# Fitting an antibody to a restriction-modification specificity domain

A protein surface that mixes hydrocarbon side chains, charges and exposed backbone poses a chemical problem: a binder must cover the oily parts while leaving the polar groups either paired or in water. Here an antibody Fv faced such a site, formed by the strands and loops of a type I restriction modification DNA specificity domain-containing protein from Flavobacterium. All structures and binding outcomes described here were predicted by computation, and none was measured in an assay.

Target sequence: MPNFIVKTHQKDTIYLGNQIFILNKGINSGKPQKEPFTNSYVIIFSSEEDAEMMYWLAYSLWQMRFWHQHLIGSVIPFIRIKCFQTEFDHKVTKMLSDFEQHKKDIHAIKELEQQKQHLETNIKLINELKKCILFRYCH

Starting antibody: VH: EVTLKESGPALVKPTQTLTLTCTFSGFSKSTSKIGVGWIRQPPGKALEWLANINSKDKKRYNPSLKNRLTISKDTSKNQVVLTMTNMDPVDTATYYCARQQMKFLDVWGQGTMVTVSS VL: DIQMTQSPSSLSASVGDRVTITCLASEDIDNDLAWYQQKPGKAPKLLIYAARLLLSGVPSRFSGSGSGTDYTLTISSLQPEDFATYYCQQDHKGLMTFGGGTKVEIK

Predicted structure:
Amino acid sequence: MPNFIVKTHQKDTIYLGNQIFILNKGINSGKPQKEPFTNSYVIIFSSEEDAEMMYWLAYSLWQMRFWHQHLIGSVIPFIRIKCFQTEFDHKVTKMLSDFEQHKKDIHAIKELEQQKQHLETNIKLINELKKCILFRYCH
Amino acid sequence: EVTLKESGPALVKPTQTLTLTCTFSGFSKSTSKIGVGWIRQPPGKALEWLANINSKDKKRYNPSLKNRLTISKDTSKNQVVLTMTNMDPVDTATYYCARQQMKFLDVWGQGTMVTVSS
Amino acid sequence: DIQMTQSPSSLSASVGDRVTITCLASEDIDNDLAWYQQKPGKAPKLLIYAARLLLSGVPSRFSGSGSGTDYTLTISSLQPEDFATYYCQQDHKGLMTFGGGTKVEIK
């Protein structure tokens, strides 16, 4: 089992090791980011390779809306740190039990996400061009 | 790469004030953003934490020594200064400064031996 | 003040032996624990932080475990260069304390 530690992120903390940050409040709780942000947990790894692998695992869990079943609070949903620790640890253990297949899956998801972002950019550009063409009819 | 070096007197008389300077070397734009701790070790004995100053300039002191200790940081000189008043022979030790990241001391100076005697 | 009780105070072992060193905190320190190695005449070196995370460049034969109040440093196969004194350290509530040290002597 890879060694990591989960803590509540404190503003302006400088960390040892390699970090990813996990949003812990709002409907998007569980969303990972490589840079620090407010309302997050920090996960610290001893190696950069582990941090990269676990980033994509966290991203996949968030994309599949895994954390929605664990959200509490009716006004501002959130995940408790103990719940996050337990569930994330289970998912890390499960995926590592078939490590080579999971490496392939993470690679494929990363490639598909890159393609999705490219297509979204093109759609955005097309919409902006349509707005430019049609602007004349709004005044 | 960051390195730390302690400087100060090797010999201090009882009741005098010890001033130790920790100087950082090695390039980093974030040297003002690092924490520094001071630790001492009497000959043949365990490590004892004295004080630290974190990246936000918050100071903390060993409660048993707090009335004798002052820590300050001069970011323009890449220095942290520890002052310890009313020195006694029992304060004879090697004094280390160390960089504090999170709650841990990841880079240590080589230490400076301070002897307190008449 | 959080006290750290480190045991044993010394031990003798042979090259290749598995060595374990324990630290007991007087209260829960939530993995805010580090292990240091100090060789005679040298400054301490950080080995393990946050109870279980190996500092870059530290040999994989070193490992940390435990939680709450009970923490352990393990050397899976002792090497001649591991002859040293080892210290645990906590800083859970901002007042840093060290264990008393464990001197590891090679038979």
């Amino acid at each position: 089992m890879p060694n990591f530690i989960v803590k509540t992120h404190q503003k302006d903390t400088i960390y040892l090791g390699n970090q990813i940050f996990i949003l812990n409040k709002g409907i998007n709780s569980g969303k990972p980011q490589k840079e620090p942000f407010t309302n997050s947990y920090v996960i610290i790894f001893s190696s950069e390779e582990d941090a990269e692998m676990m980033y994509w695992l966290a991203y996949s869990l968030w994309q599949m809306r895994f954390w929605h079943q664990h959200l509490i609070g009716s006004v501002i949903p959130f995940i408790r740190i103990k719940c996050f620790q337990t569930e994330f640890d289970h998912k890390v253990t499960k995926m590592l039990s078939d490590f080579e297949q999971h490496k392939k899956d993470i690679h494929a998801i990363k490639e598909l996400e890159q393609q999705k972002q490219h297509l979204e950019t093109n759609i955005k550009l097309i919409n902006e061009l349509k707005k430019c063409i049609l602007f004349r009819y709004c005044h | 790469e960051v390195t730390l070096k302690e400087s100060g007197p090797a010999l201090v008389k009882p009741t005098q004030t010890l001033t130790l300077t920790c100087t950082f070397s090695g390039f980093s734009k974030s040297t003002s953003k690092i924490g520094v701790g001071w630790i001492r070790q009497p000959p043949g004995k365990a490590l004892e934490w004295l004080a630290n100053i974190n990246s936000k300039d918050k100071k903390r002191y060993n409660p048993s020594l707090k009335n004798r200790l002052t820590i300050s940081k001069d970011t323009s000189k890449n220095q942290v200064v520890l002052t310890m008043t009313n020195m006694d022979p029992v304060d004879t030790a090697t004094y280390y400064c160390a960089r504090q990241q999170m709650k841990f001391l990841d880079v240590w100076g080589q230490g400076t031996m301070v002897t307190v005697s008449s | 003040d959080i006290q750290m009780t480190q045991s044993p105070s010394s031990l003798s072992a042979s090259v290749g032996d598995r060595v374990t060193i324990t630290c007991l905190a007087s209260e829960d320190i939530d993995n805010d624990l580090a292990w240091y190695q100090q060789k005679p005449g040298k400054a301490p070196k950080l080995l393990i932080y946050a109870a279980r995370l190996l500092l870059s460049g530290v040999p994989s034969r070193f490992s940390g475990s435990g939680s709450g109040t009970d923490y352990t440093l393990t050397i899976s196969s002792l090497q001649p260069e591991d002859f040293a004194t080892y210290y645990c350290q906590q800083d859970h509530k901002g007042l840093m304390t060290f264990g008393g040290g464990t001197k590891v002597e090679i038979k």

Residues are numbered sequentially along each chain, without an antibody numbering scheme. Antibody residues are marked heavy or light. Each trial mutated the best design so far, the incumbent, and was compared with it.

## Heavy CDR3 and the light CDR2 region

Trial 1 made heavy D106Y, replacing an aspartate that rested against target L16. Predicted binding was essentially unchanged, and the starting design remained the incumbent. The tyrosine also lay against target L16, while light L53 gained a contact with target F45. The ring apparently offered little that aspartate had not supplied.

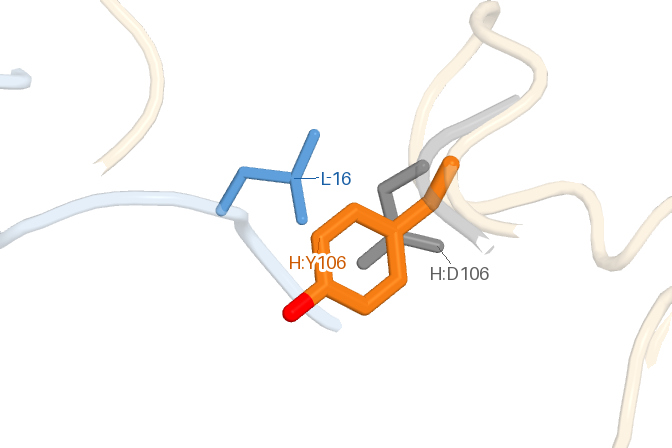
Heavy D106Y is shown beside target L16, with the old side chain in gray, the new one in orange and the target in blue. Only one of the repeated predictions is pictured each time, with dashes for its possible hydrogen bonds; the text follows the consensus of the predictions, so the two can differ.

Trial 2 combined heavy M102L + light Y49M + light R52L. Heavy M102 had touched target Y15, L16 and I44, and light R52 had touched target N3. Light Y49, a framework residue adjoining CDR2, had covered target L16 and hydrogen-bonded to the backbone of target G17. The combination was computed to be highly unfavorable and was dropped. No reliable bound structure emerged, and the loss could not be assigned to any one mutation.

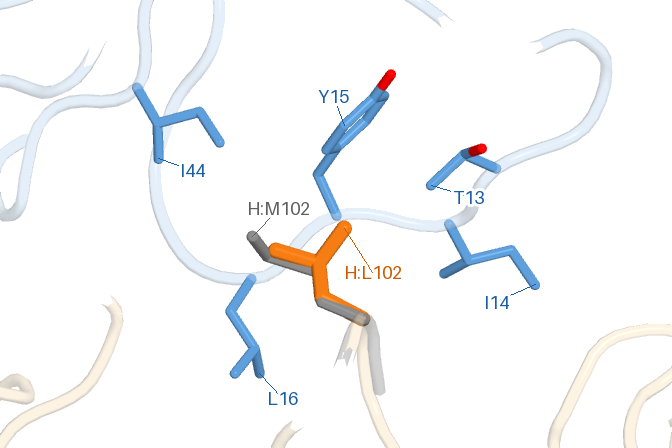
Heavy M102L is overlaid on the incumbent's pose with target T13, I14, Y15, L16 and I44.

In trial 3, light L53T replaced a leucine nestled among target N3, F4, I5 and I44. This single mutation was predicted to diminish binding sharply, so leucine stayed. The variant could not be placed on the target with confidence. Threonine, being shorter and more polar, probably could not cover this largely hydrophobic patch.

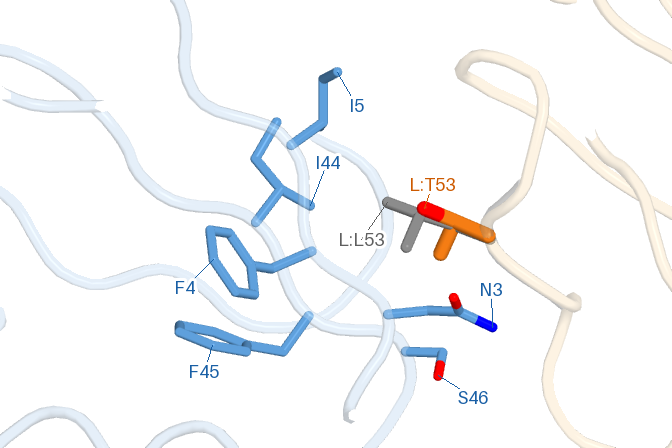
Light L53T is overlaid on the incumbent's pose with target N3, F4, I5, I44, F45 and S46.

Trial 4 introduced heavy Q101I where glutamine had lain against target I14 and L16. The mutation was predicted to boost binding, and the variant became the incumbent. Isoleucine kept both contacts and added target Y15, although light N31 lost its contact with target I5. A hydrocarbon side chain likely suited this nonpolar stretch of loop better than an amide, which is costly to remove from water without a hydrogen-bond partner.

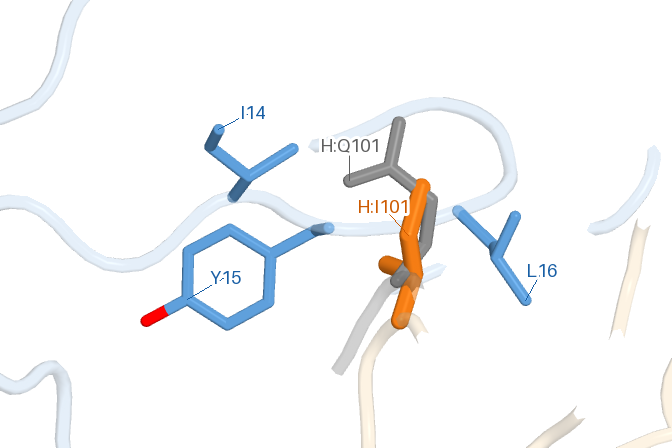
Heavy Q101I is shown with target I14, Y15 and L16.

## The heavy CDR1 and CDR2 rim

Trial 5 tested heavy K56N. The lysine had hydrogen-bonded to the backbone of target K11 in the starting design but had no persistent partner in the incumbent. The exchange was computed to be neutral and was not kept. Asparagine found no lasting contact either, which probably explained the indifference.

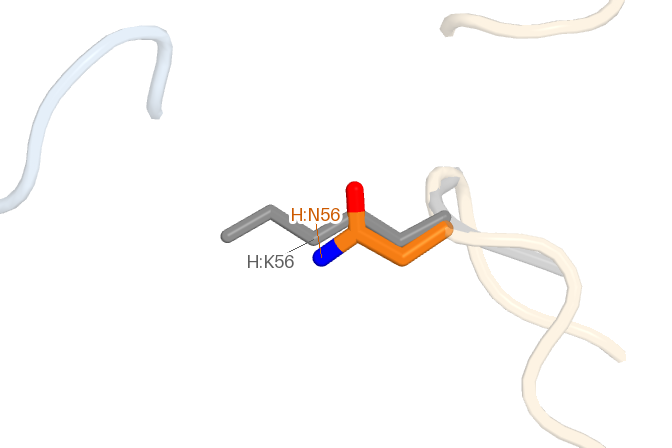
Heavy K56N is shown with no target residue near enough to draw.

Heavy K33V, in trial 6, replaced a lysine that only grazed target I14. Predicted binding held level, and the incumbent stood. Valine likewise just brushed that residue, suggesting that the position was too peripheral for added hydrophobicity to matter.

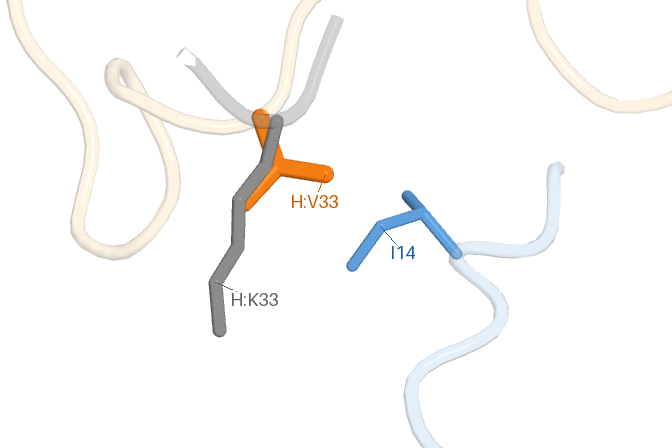
Heavy K33V is shown with target I14.

## Around the target's I14–G17 loop and N-terminus

Trial 7 joined heavy M102F + light Y49L + light R52A. The methionine had contacted target Y15, L16 and I44, the tyrosine target L16 and G17, and the arginine target N3. Together the mutations were predicted to diminish binding greatly, and all were discarded. With no dependable model of the complex, contacts could not explain the result. As in trial 2, light position 49 had lost its ring, but the same two other positions had also changed.

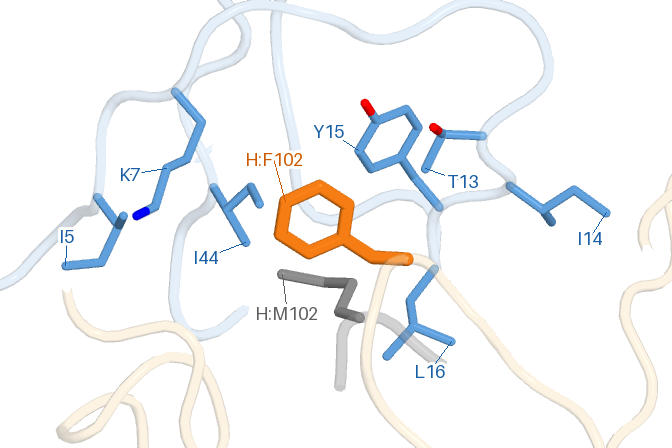
Heavy M102F is shown with target I5, K7, T13, I14, Y15, L16 and I44.

Trial 8 made light R52Q alone, at the arginine beside target N3. The computed effect was negligible, so arginine remained. Glutamine preserved that contact and added a hydrogen bond to the backbone of target F4. The new bond may merely have replaced one with water, and the arginine's charge appeared dispensable.

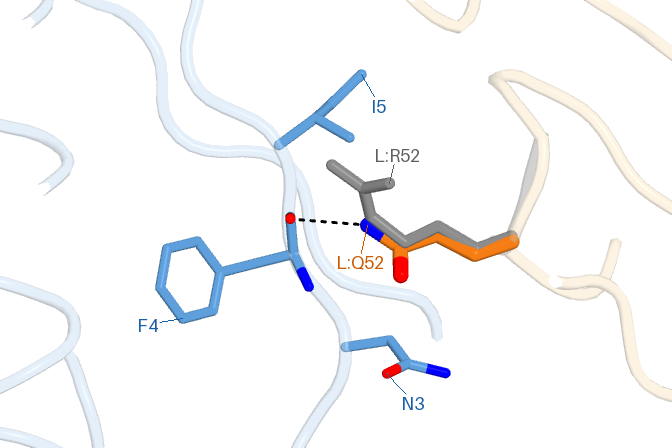
Light R52Q is shown with target N3, F4 and I5.

Trial 9 brought together heavy I101M + light Y49L + light L54Y. Heavy I101 had touched target I14, Y15 and L16, light Y49 had engaged target L16 and G17, and the backbone of light L54 had hydrogen-bonded to target S46. The set was computed to be strongly unfavorable, leaving the incumbent in place. Its binding geometry was uncertain. Altering two neighbors of target L16 may have spoiled the fit there, although neither mutation was isolated.

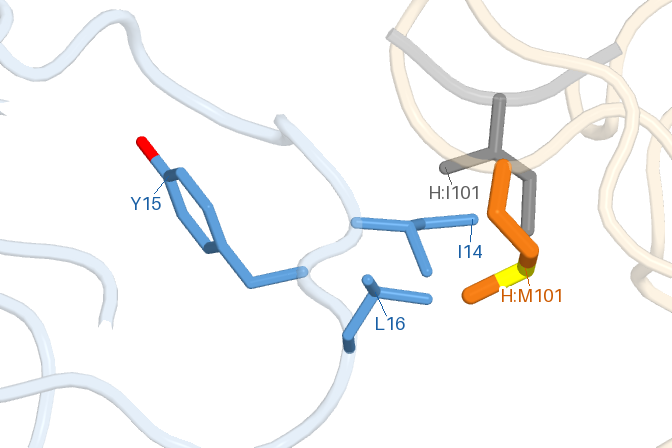
Heavy I101M is shown with target I14, Y15 and L16.

In trial 10, heavy I101L + heavy D106N + light Y49V changed three residues that had all contacted target L16. The isoleucine had also reached target I14 and Y15, and the tyrosine target G17. Predicted binding fell steeply, and nothing was carried forward. No trustworthy pose was obtained. Every variant so far with a nonaromatic residue at light position 49 had fared badly, which implicated the missing ring without proving it responsible.

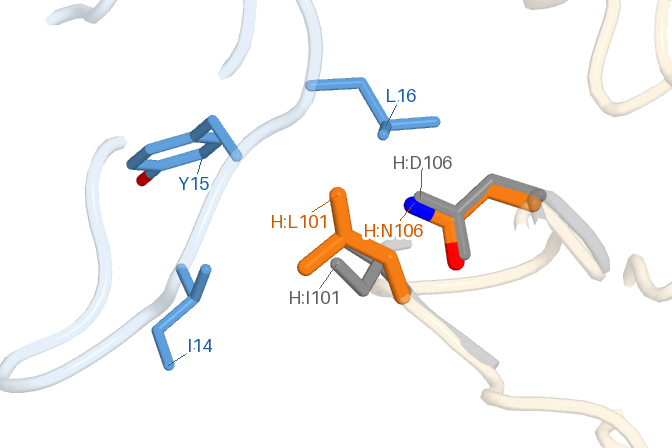
Heavy I101L + heavy D106N are overlaid on the incumbent's pose with target I14, Y15 and L16.

Trial 11 combined heavy M102W + light Y49F + light R52G. Again, the methionine had met target Y15, L16 and I44, the tyrosine target L16 and G17, and the arginine target N3. This combination was computed to be favorable and became the incumbent.

Heavy W102 spread across target K7, T13, Y15 and I44, and its backbone hydrogen-bonded to that of target I14. Light F49 lay against target L16 and G17, while light G52 bonded through its backbone to target N3. Elsewhere, heavy K56 formed a salt bridge with target D12, and light N31 regained target I5. Heavy F104 lost contact with target L16, as did light A50 and L53 with target I5. The broad indole, a retained ring at light position 49 and the new backbone bonds plausibly contributed, but no mutation could be credited alone.

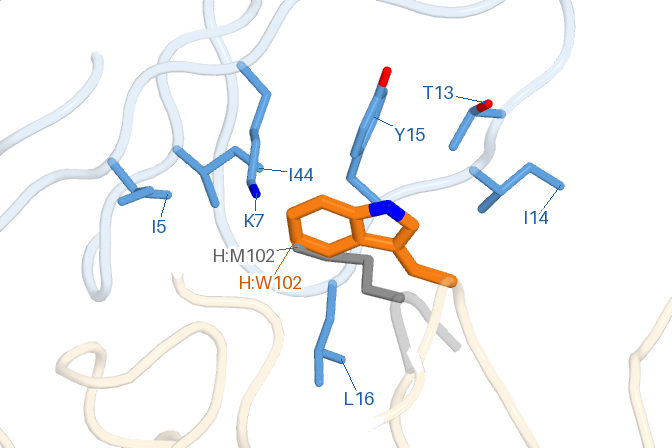
Heavy M102W is shown with target I5, K7, T13, I14, Y15, L16 and I44.

Trial 12 made heavy W102Y, replacing the indole that spanned target K7, T13, Y15 and I44. Binding was predicted to stay about the same, and tryptophan was retained. Tyrosine kept target T13 and Y15 and the backbone bond to target I14, but lost target K7 and I44. Heavy F104 regained target L16 and light A50 regained target I5, whereas light L53 lost target F4 and light L54 lost its bond to target S46. These shifts may have offset one another.

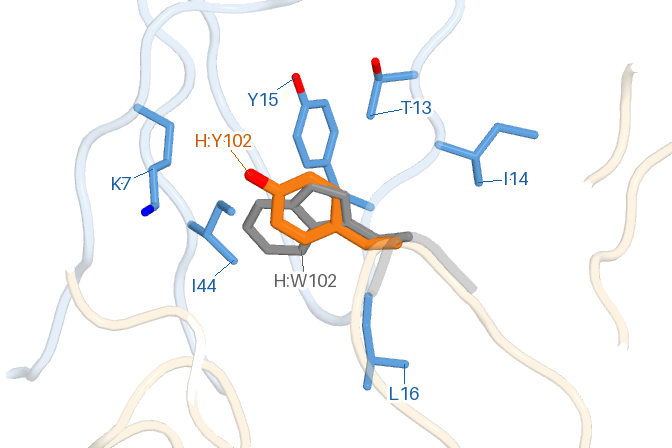
Heavy W102Y is shown with target K7, T13, I14, Y15, L16 and I44.

Light F49Y, in trial 13, restored a hydroxyl to the ring lying against target L16 and G17. The mutation was computed to be neutral, so phenylalanine stayed. Tyrosine touched the same residues without recovering its earlier hydrogen bond, suggesting that the ring mattered more than the hydroxyl.

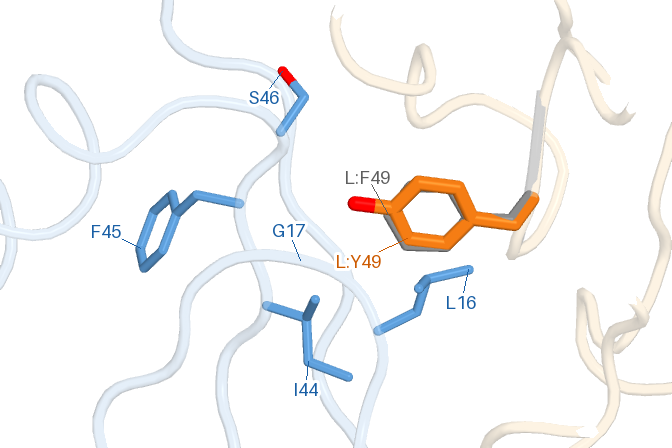
Light F49Y is shown with target L16, G17, I44, F45 and S46.

## Heavy and light CDR2

Trial 14 tested heavy K56T + light A50V + light L54Y. The lysine had formed the salt bridge with target D12, the alanine had skimmed target I5, and the leucine's backbone had bonded to target S46. Predicted binding scarcely moved, and the incumbent was kept.

Heavy T56 made no stable contact, light V50 settled against target I5, and light Y54 leaned on target S46 while keeping the backbone bond. Heavy F104 regained target L16, and light L53 regained target I5 as light N31 lost it. Added packing may have balanced the lost salt bridge, or each change may have mattered little.

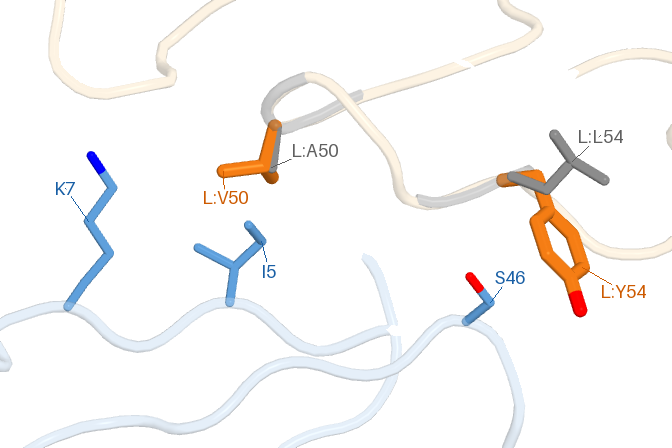
Light L54Y + light A50V are shown with target I5, K7 and S46.

## The whole interface

The best design came from trial 11 and carried heavy Q101I + heavy M102W + light Y49F + light R52G. It was predicted to bind far better than the starting antibody, with moderate confidence in the modelled interface.

Final antibody: VH: EVTLKESGPALVKPTQTLTLTCTFSGFSKSTSKIGVGWIRQPPGKALEWLANINSKDKKRYNPSLKNRLTISKDTSKNQVVLTMTNMDPVDTATYYCARQIWKFLDVWGQGTMVTVSS VL: DIQMTQSPSSLSASVGDRVTITCLASEDIDNDLAWYQQKPGKAPKLLIFAAGLLLSGVPSRFSGSGSGTDYTLTISSLQPEDFATYYCQQDHKGLMTFGGGTKVEIK

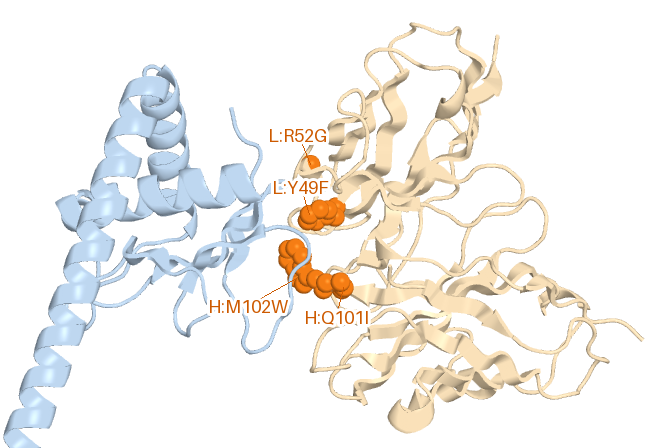
The final complex is shown with the target in pale blue, the antibody in pale orange and the side chains that differ from the start as orange spheres.

The predictions favored hydrophobic coverage of the target's I14–L16 loop segment and the patch around target F4 and I44. Isoleucine was preferred to glutamine at heavy position 101, and leucine was strongly preferred to threonine at light position 53. In the final background, tryptophan or tyrosine served at heavy position 102, and phenylalanine or tyrosine at light position 49. Light position 52 needed no side chain there. Light D30 and D32 formed salt bridges with target K7 in both the starting and final models, but their contribution was never tested.

The predictions argued against a small polar residue at light position 53 and, less directly, against a nonaromatic residue at light position 49. The mutations tried singly at heavy positions 33, 56 and 106 and light position 52 brought no computed gain, even when one added a hydrogen bond.